# Shaping a minibinder against holo-[acyl-carrier-protein] synthase

The starting design is a 90-residue helical minibinder that lays its second and third helices against holo-[acyl-carrier-protein] synthase from Hydrogenovibrio crunogenus. Nothing here was tested at the bench: all structures and effects on binding are model predictions.

Target sequence: MIVGIGTDLVEIARIAALMTKRNEVFAKRILAQQELERFKQHGQPEKFLAKRWAAKEAISKALGTGFTQGVCFTDMIIGHTDQGQPLIELTGKTAEIAQQLGIENWSISISDEAHYAVAFVIAESRS

Starting design: QNYTLQELLRIYAKADDDDNDKALKAARKTMEELQKYQKKQNKIMRKVIKDGDDSEKTYEKADKYDEKIDKLEEKFMKHMRKYLKKALAQ

On binder helix 2, M45 and I49 sit in a hydrophobic patch formed by target I15, L18, F26, I30, W53 and F73. Nearby, binder R46 and K50 form salt bridges with target E57 and D8. On helix 3, Y59 rests against target L18, K21 and R22, while D63, D66 and D70 face the basic target residues R22, K28 and R29.

## The acidic face of helix 3

Round 1 combines A13→V, E56→V, D66→A and E73→F, and predicted binding is far weaker. The model finds no reliable placement for this variant. Binder D66 had salt bridges to target R22 and R29, which alanine cannot make, while the other edited residues had little or no contact. That makes D66 the natural suspect, though the edits are not separated.

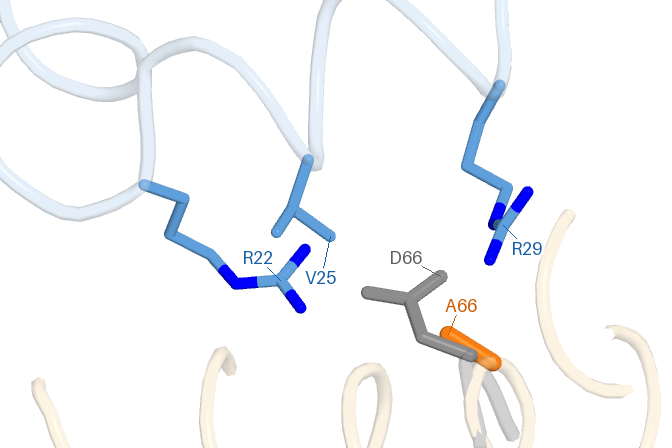
D66→A near target R22, V25 and R29, overlaid on the earlier pose, with the old side chain gray, the new one orange and target residues blue. Only one of the repeated predictions is pictured each time, with dashes for its possible hydrogen bonds; the text counts only contacts that most of the models share.

Round 2, with A62→P and D66→E, underperforms in silico, again without a trustworthy pose. Glutamate keeps the charge but reaches farther, and proline, replacing an alanine that grazes target R22, tends to break helices. Either could be responsible.

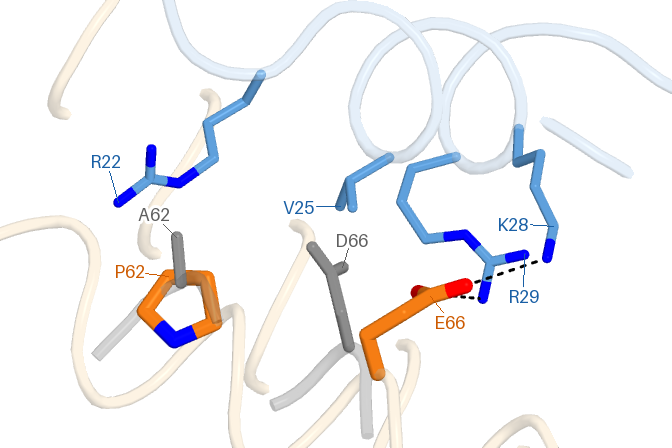
D66→E and A62→P with target R22, V25, K28 and R29.

Round 3 tries Y59→F, and predicted binding is about the same. Phenylalanine rests on target L18, K21 and R22 just as tyrosine does, suggesting that the hydroxyl adds little. The starting design stays in place.

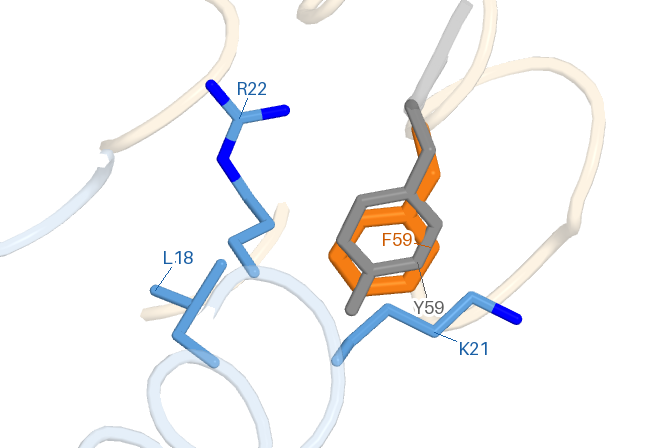
Y59→F with target L18, K21 and R22.

## Helix 2 and the hydrophobic patch

In round 4, I49→Q is predicted to diminish binding sharply. The isoleucine nestles among target I15, L18, F26 and W53, and with glutamine no dependable pose emerges. Burying a polar amide among these greasy side chains is probably costly.

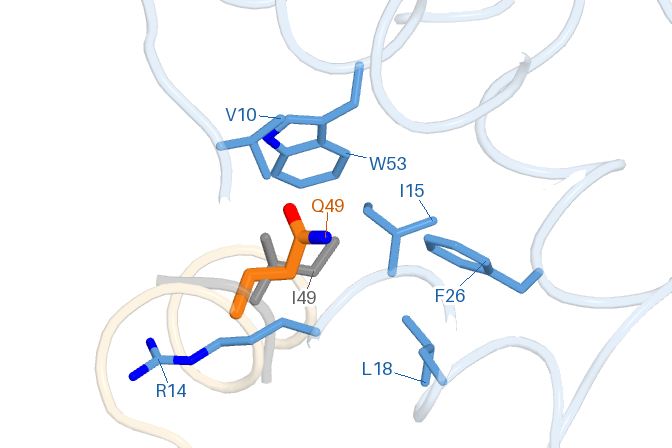
I49→Q overlaid on the earlier pose, with target V10, R14, I15, L18, F26 and W53.

Round 5 makes I49→L, which performs on par with the starting design in silico and is not kept. Leucine retains target I15, L18 and W53 and the backbone hydrogen bond to R14, while trading F26 for V10. The pocket seems tolerant of a different hydrophobic shape.

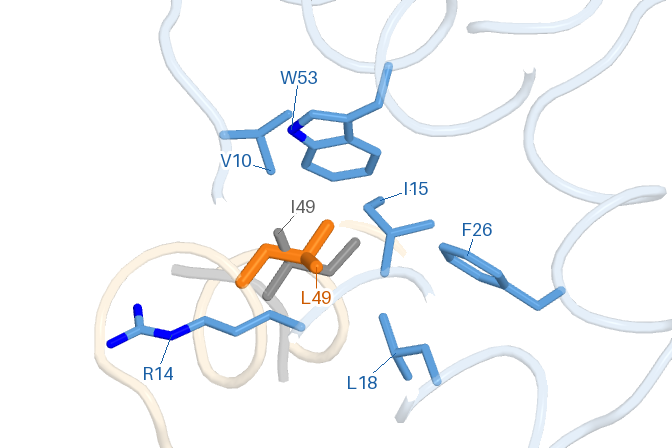
I49→L with target V10, R14, I15, L18, F26 and W53.

With A23→D in round 6, predicted binding is stronger, giving a new best design so far. Neither residue makes steady contact with the target, so any effect is presumably indirect. Binder I44 and Y59 now reach target F26 as I49 leaves it, and E56 takes over D66's salt bridge to target R22. These shifts don't establish why the edit helps.

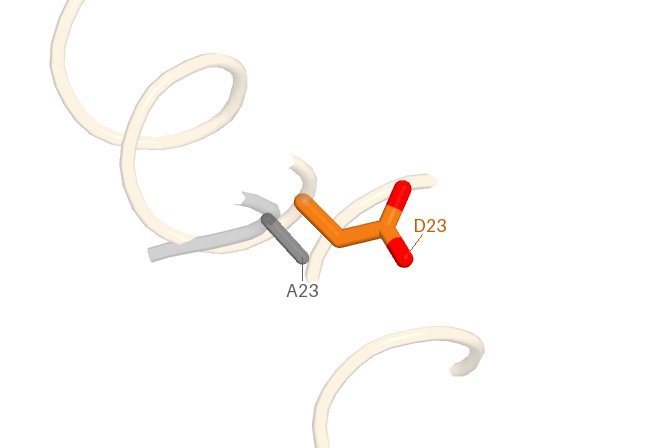
A23→D, with no target residue close enough to draw.

Round 7 introduces Q41→M, which outperforms the best design so far in silico and is carried forward. Both side chains lie against target R29. Methionine may be a better partner for the nonpolar stem of that arginine, although the contacts are unchanged.

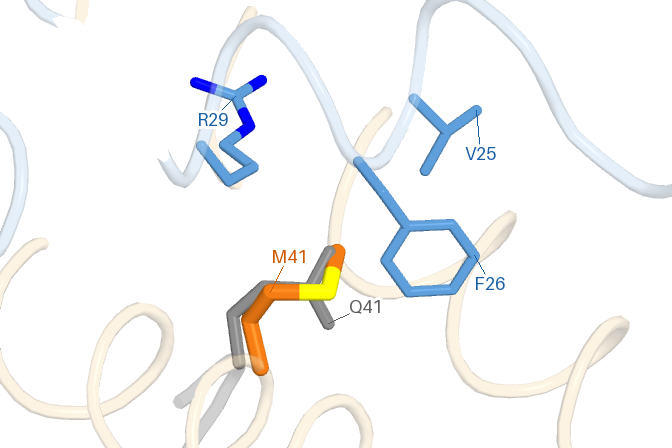
Q41→M with target V25, F26 and R29.

Round 8 bundles L24→A, R46→S, I49→V and I69→L, leaving predicted binding roughly unchanged, and none is adopted. Valine preserves the pocket contacts, leucine stays on target R29, and binder position 24 has no steady contact. Serine gives up R46's salt bridge to target E57 and its packing on W53 and F67. These may be dispensable, unless the other edits compensate.

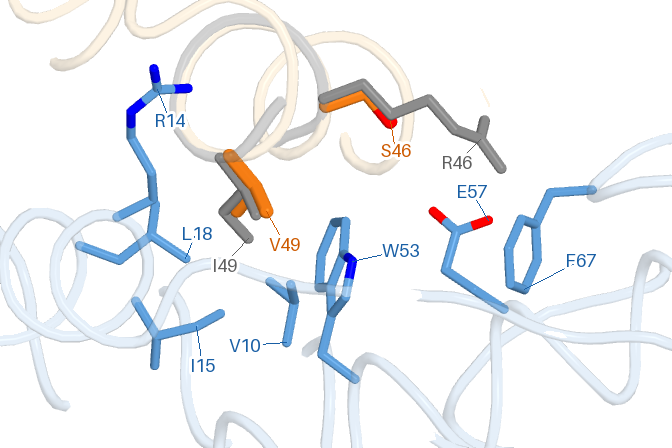
I49→V and R46→S with target V10, R14, I15, L18, W53, E57 and F67.

Round 9 pairs M41→I with I44→N and underperforms by a wide margin in silico. The shorter, branched isoleucine only skims target R29, and asparagine loses I44's contact with target F26. Binder Y59 also slips off F26. Less nonpolar cover over this area is a plausible cause, but the blame cannot be divided.

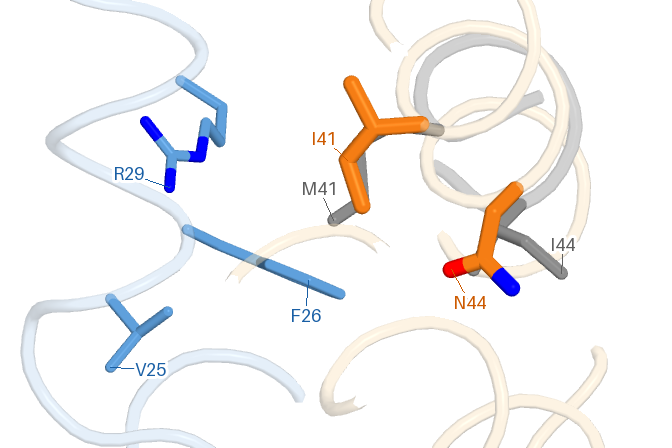
M41→I and I44→N with target V25, F26 and R29.

In round 10, I49→K and D66→N make predicted binding much weaker, and the model cannot settle on a pose. Lysine brings a charge to the hydrophobic pocket, while asparagine removes the charge that pairs with target K28 and R29. Given round 4, the lysine alone might be enough.

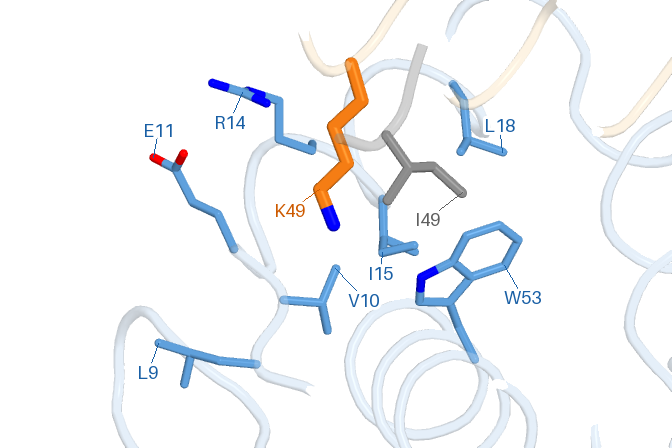
I49→K overlaid on the earlier pose, with target L9, V10, E11, R14, I15, L18 and W53.

## The charged rim

Round 11 tests E56→K with D63→G, a combination predicted to diminish binding. Both binder acids had salt bridges to target R22. Lysine now makes no steady contact and glycine hardly reaches the arginine, so R22 loses these partners. Glycine may also loosen helix 3.

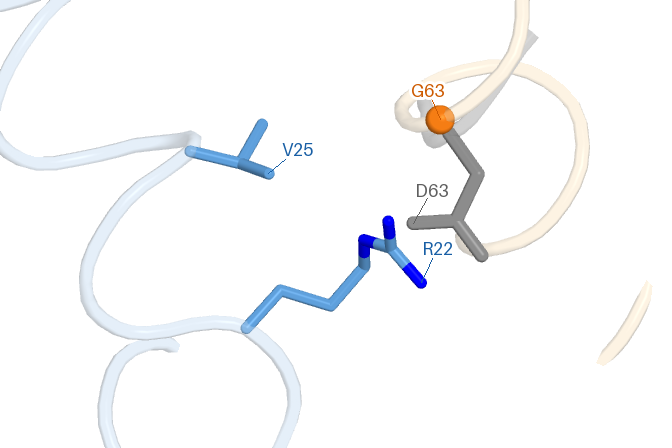
D63→G with target R22 and V25.

K50→R and Y59→H come together in round 12, and the variant underperforms in silico. Arginine keeps the salt bridge to target D8 and adds one to E57, but it loses the hydrogen bond to the target's L9 backbone and approaches the positively charged K61. Histidine, smaller and more polar than tyrosine, loses target L18. Either could outweigh the added salt bridge.

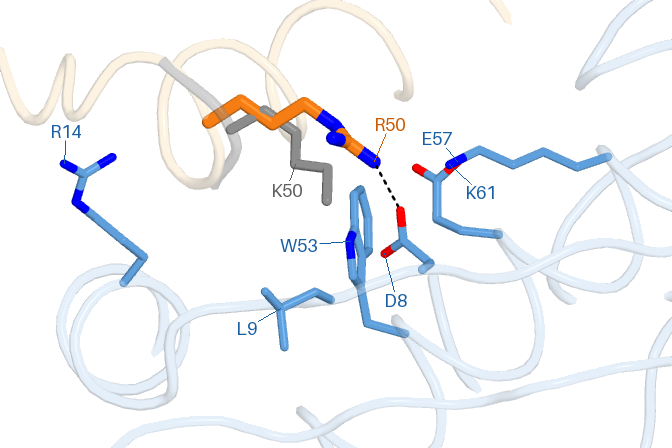
K50→R with target D8, L9, R14, W53, E57 and K61.

## Around the target's F67 and G92 loops

Round 13 makes K39→Y and N42→Y, which are predicted to boost binding. Binder K39 had no steady contact, whereas Y39 lies against target F67. N42 touched only target F73, whereas Y42 packs against W53, E57, F67 and F73 and hydrogen-bonds to E57. Tyrosine likely suits this spot because it offers a ring to the aromatics and a hydroxyl to the acid. Both edits are kept, their separate shares unknown.

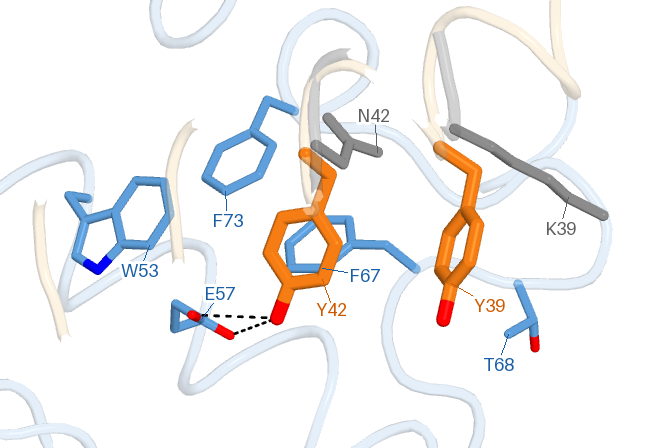
N42→Y and K39→Y with target W53, E57, F67, T68 and F73.

Round 14 brings L9→N, A13→M, M31→S and I69→L, and predicted binding is stronger, so all are carried forward. On binder helix 1, M13 keeps alanine's contact with target G92 and extends to E96, while N9 just brushes G92. Binder S31 makes no steady contact, and L69 stays on target R29. Methionine's reach is a possible explanation, but no variant isolates it.

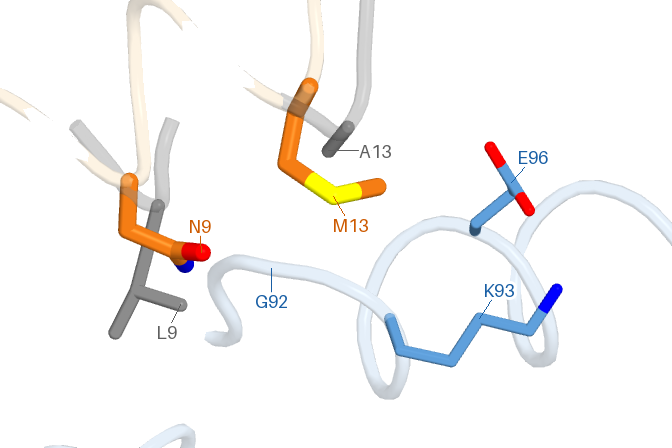
A13→M and L9→N with target G92, K93 and E96.

## Along the main contact face

In round 15, Y39→K, Y59→E, D63→W and D66→Q greatly underperform the best design so far in silico. Lysine all but loses target F67, and glutamate gives up Y59's packing on target L18, R22 and F26. Tryptophan still touches target R22 and glutamine hydrogen-bonds to R29, but the salt bridges from both binder positions are gone. Aromatic packing and charge pairing suffer together, and either may matter.

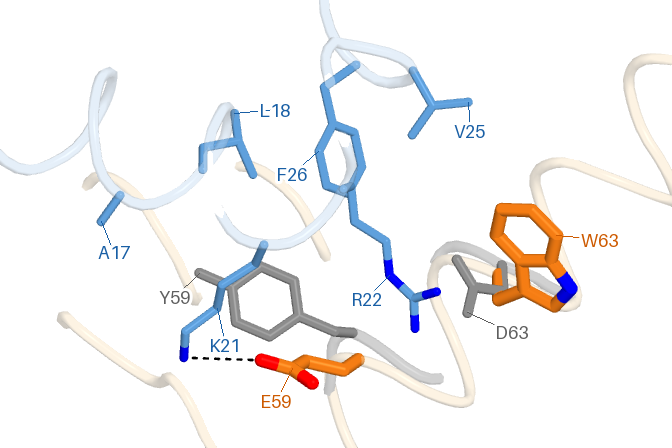
Y59→E and D63→W with target A17, L18, K21, R22, V25 and F26.

Round 16 trims I44→A with no clear effect on predicted binding, and the edit is dropped. By now the isoleucine only grazes target F26, so alanine has little to lose. This hints that round 9's loss came from M41→I or from asparagine in particular, though the surrounding design has since changed.

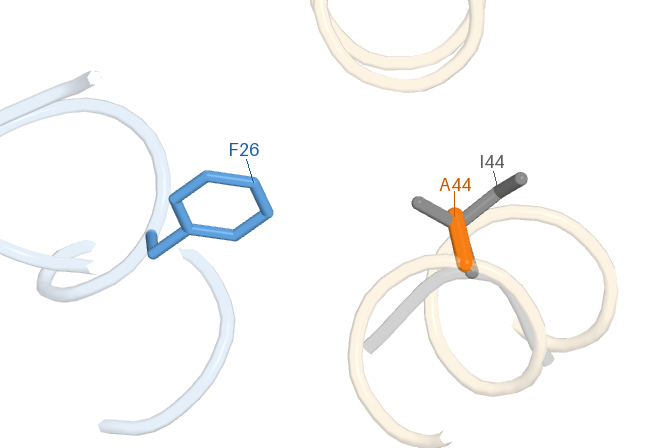
I44→A with target F26.

Round 17 tries I49→V alone, and it matches the best design so far in silico without replacing it. Valine holds target I15, L18 and W53 and the backbone hydrogen bond to R14. Binder R46 loses its salt bridge to target E57, another hint that this pairing is optional.

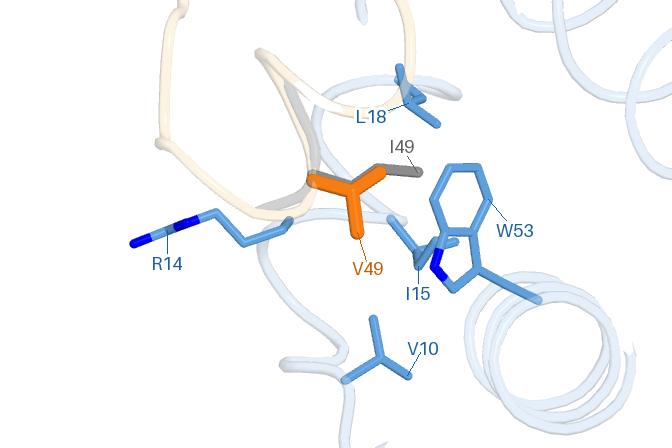
I49→V with target V10, R14, I15, L18 and W53.

## Helix 1 and target Q33

With Q6→E in round 18, predicted binding stays about level, and the edit is not kept. Glutamine rests against target Q33, while glutamate finds no steady partner, so this peripheral contact appears to contribute little.

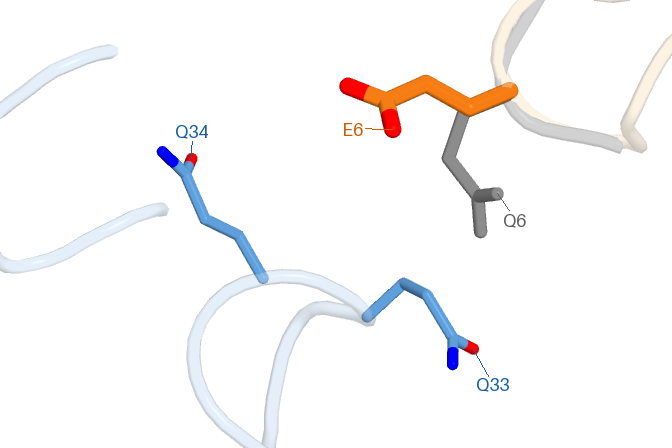
Q6→E with target Q33 and Q34.

## What this target wants from a binder

The best design overall comes from round 14 and carries L9→N, A13→M, A23→D, M31→S, K39→Y, Q41→M, N42→Y and I69→L. Its predicted binding is far stronger than the starting design's, and its interface is modelled with confidence.

Final design: QNYTLQELNRIYMKADDDDNDKDLKAARKTSEELQKYQYKMYKIMRKVIKDGDDSEKTYEKADKYDEKLDKLEEKFMKHMRKYLKKALAQ

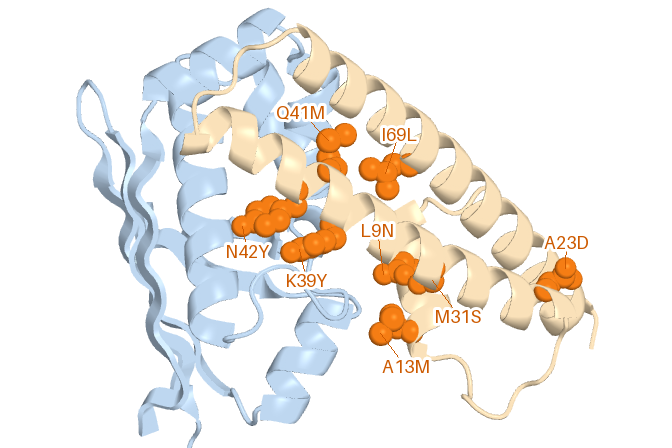
The final complex, with the target pale blue, the binder pale orange and side chains that differ from the start as orange spheres.

The predictions favor a hydrophobic center on binder helix 2. Position 49 accepts isoleucine, leucine or valine against target I15, L18 and W53. Beside it, M45, which was never edited, covers target F26, I30, W53 and F73. Methionine is preferred to glutamine at binder position 41, against target R29, and tyrosines at 39 and 42 are favored as a pair around target F67.

On helix 3, the predictions favor tyrosine or phenylalanine at position 59 and acids facing target R22, K28 and R29. Every variant that replaced binder D66 has weaker predicted binding, though each carried other edits too. Binder K50 is worth keeping by target D8, on similarly mixed evidence. D23 helps for unclear reasons, the round 14 edits help as a group, and positions 6, 44 and perhaps 46 look more forgiving.

Above all, the predictions argue against a polar or charged side chain at binder position 49. They also discourage stripping acids from helix 3, placing proline or glycine within it, or swapping the aromatic at 59 for a more polar residue.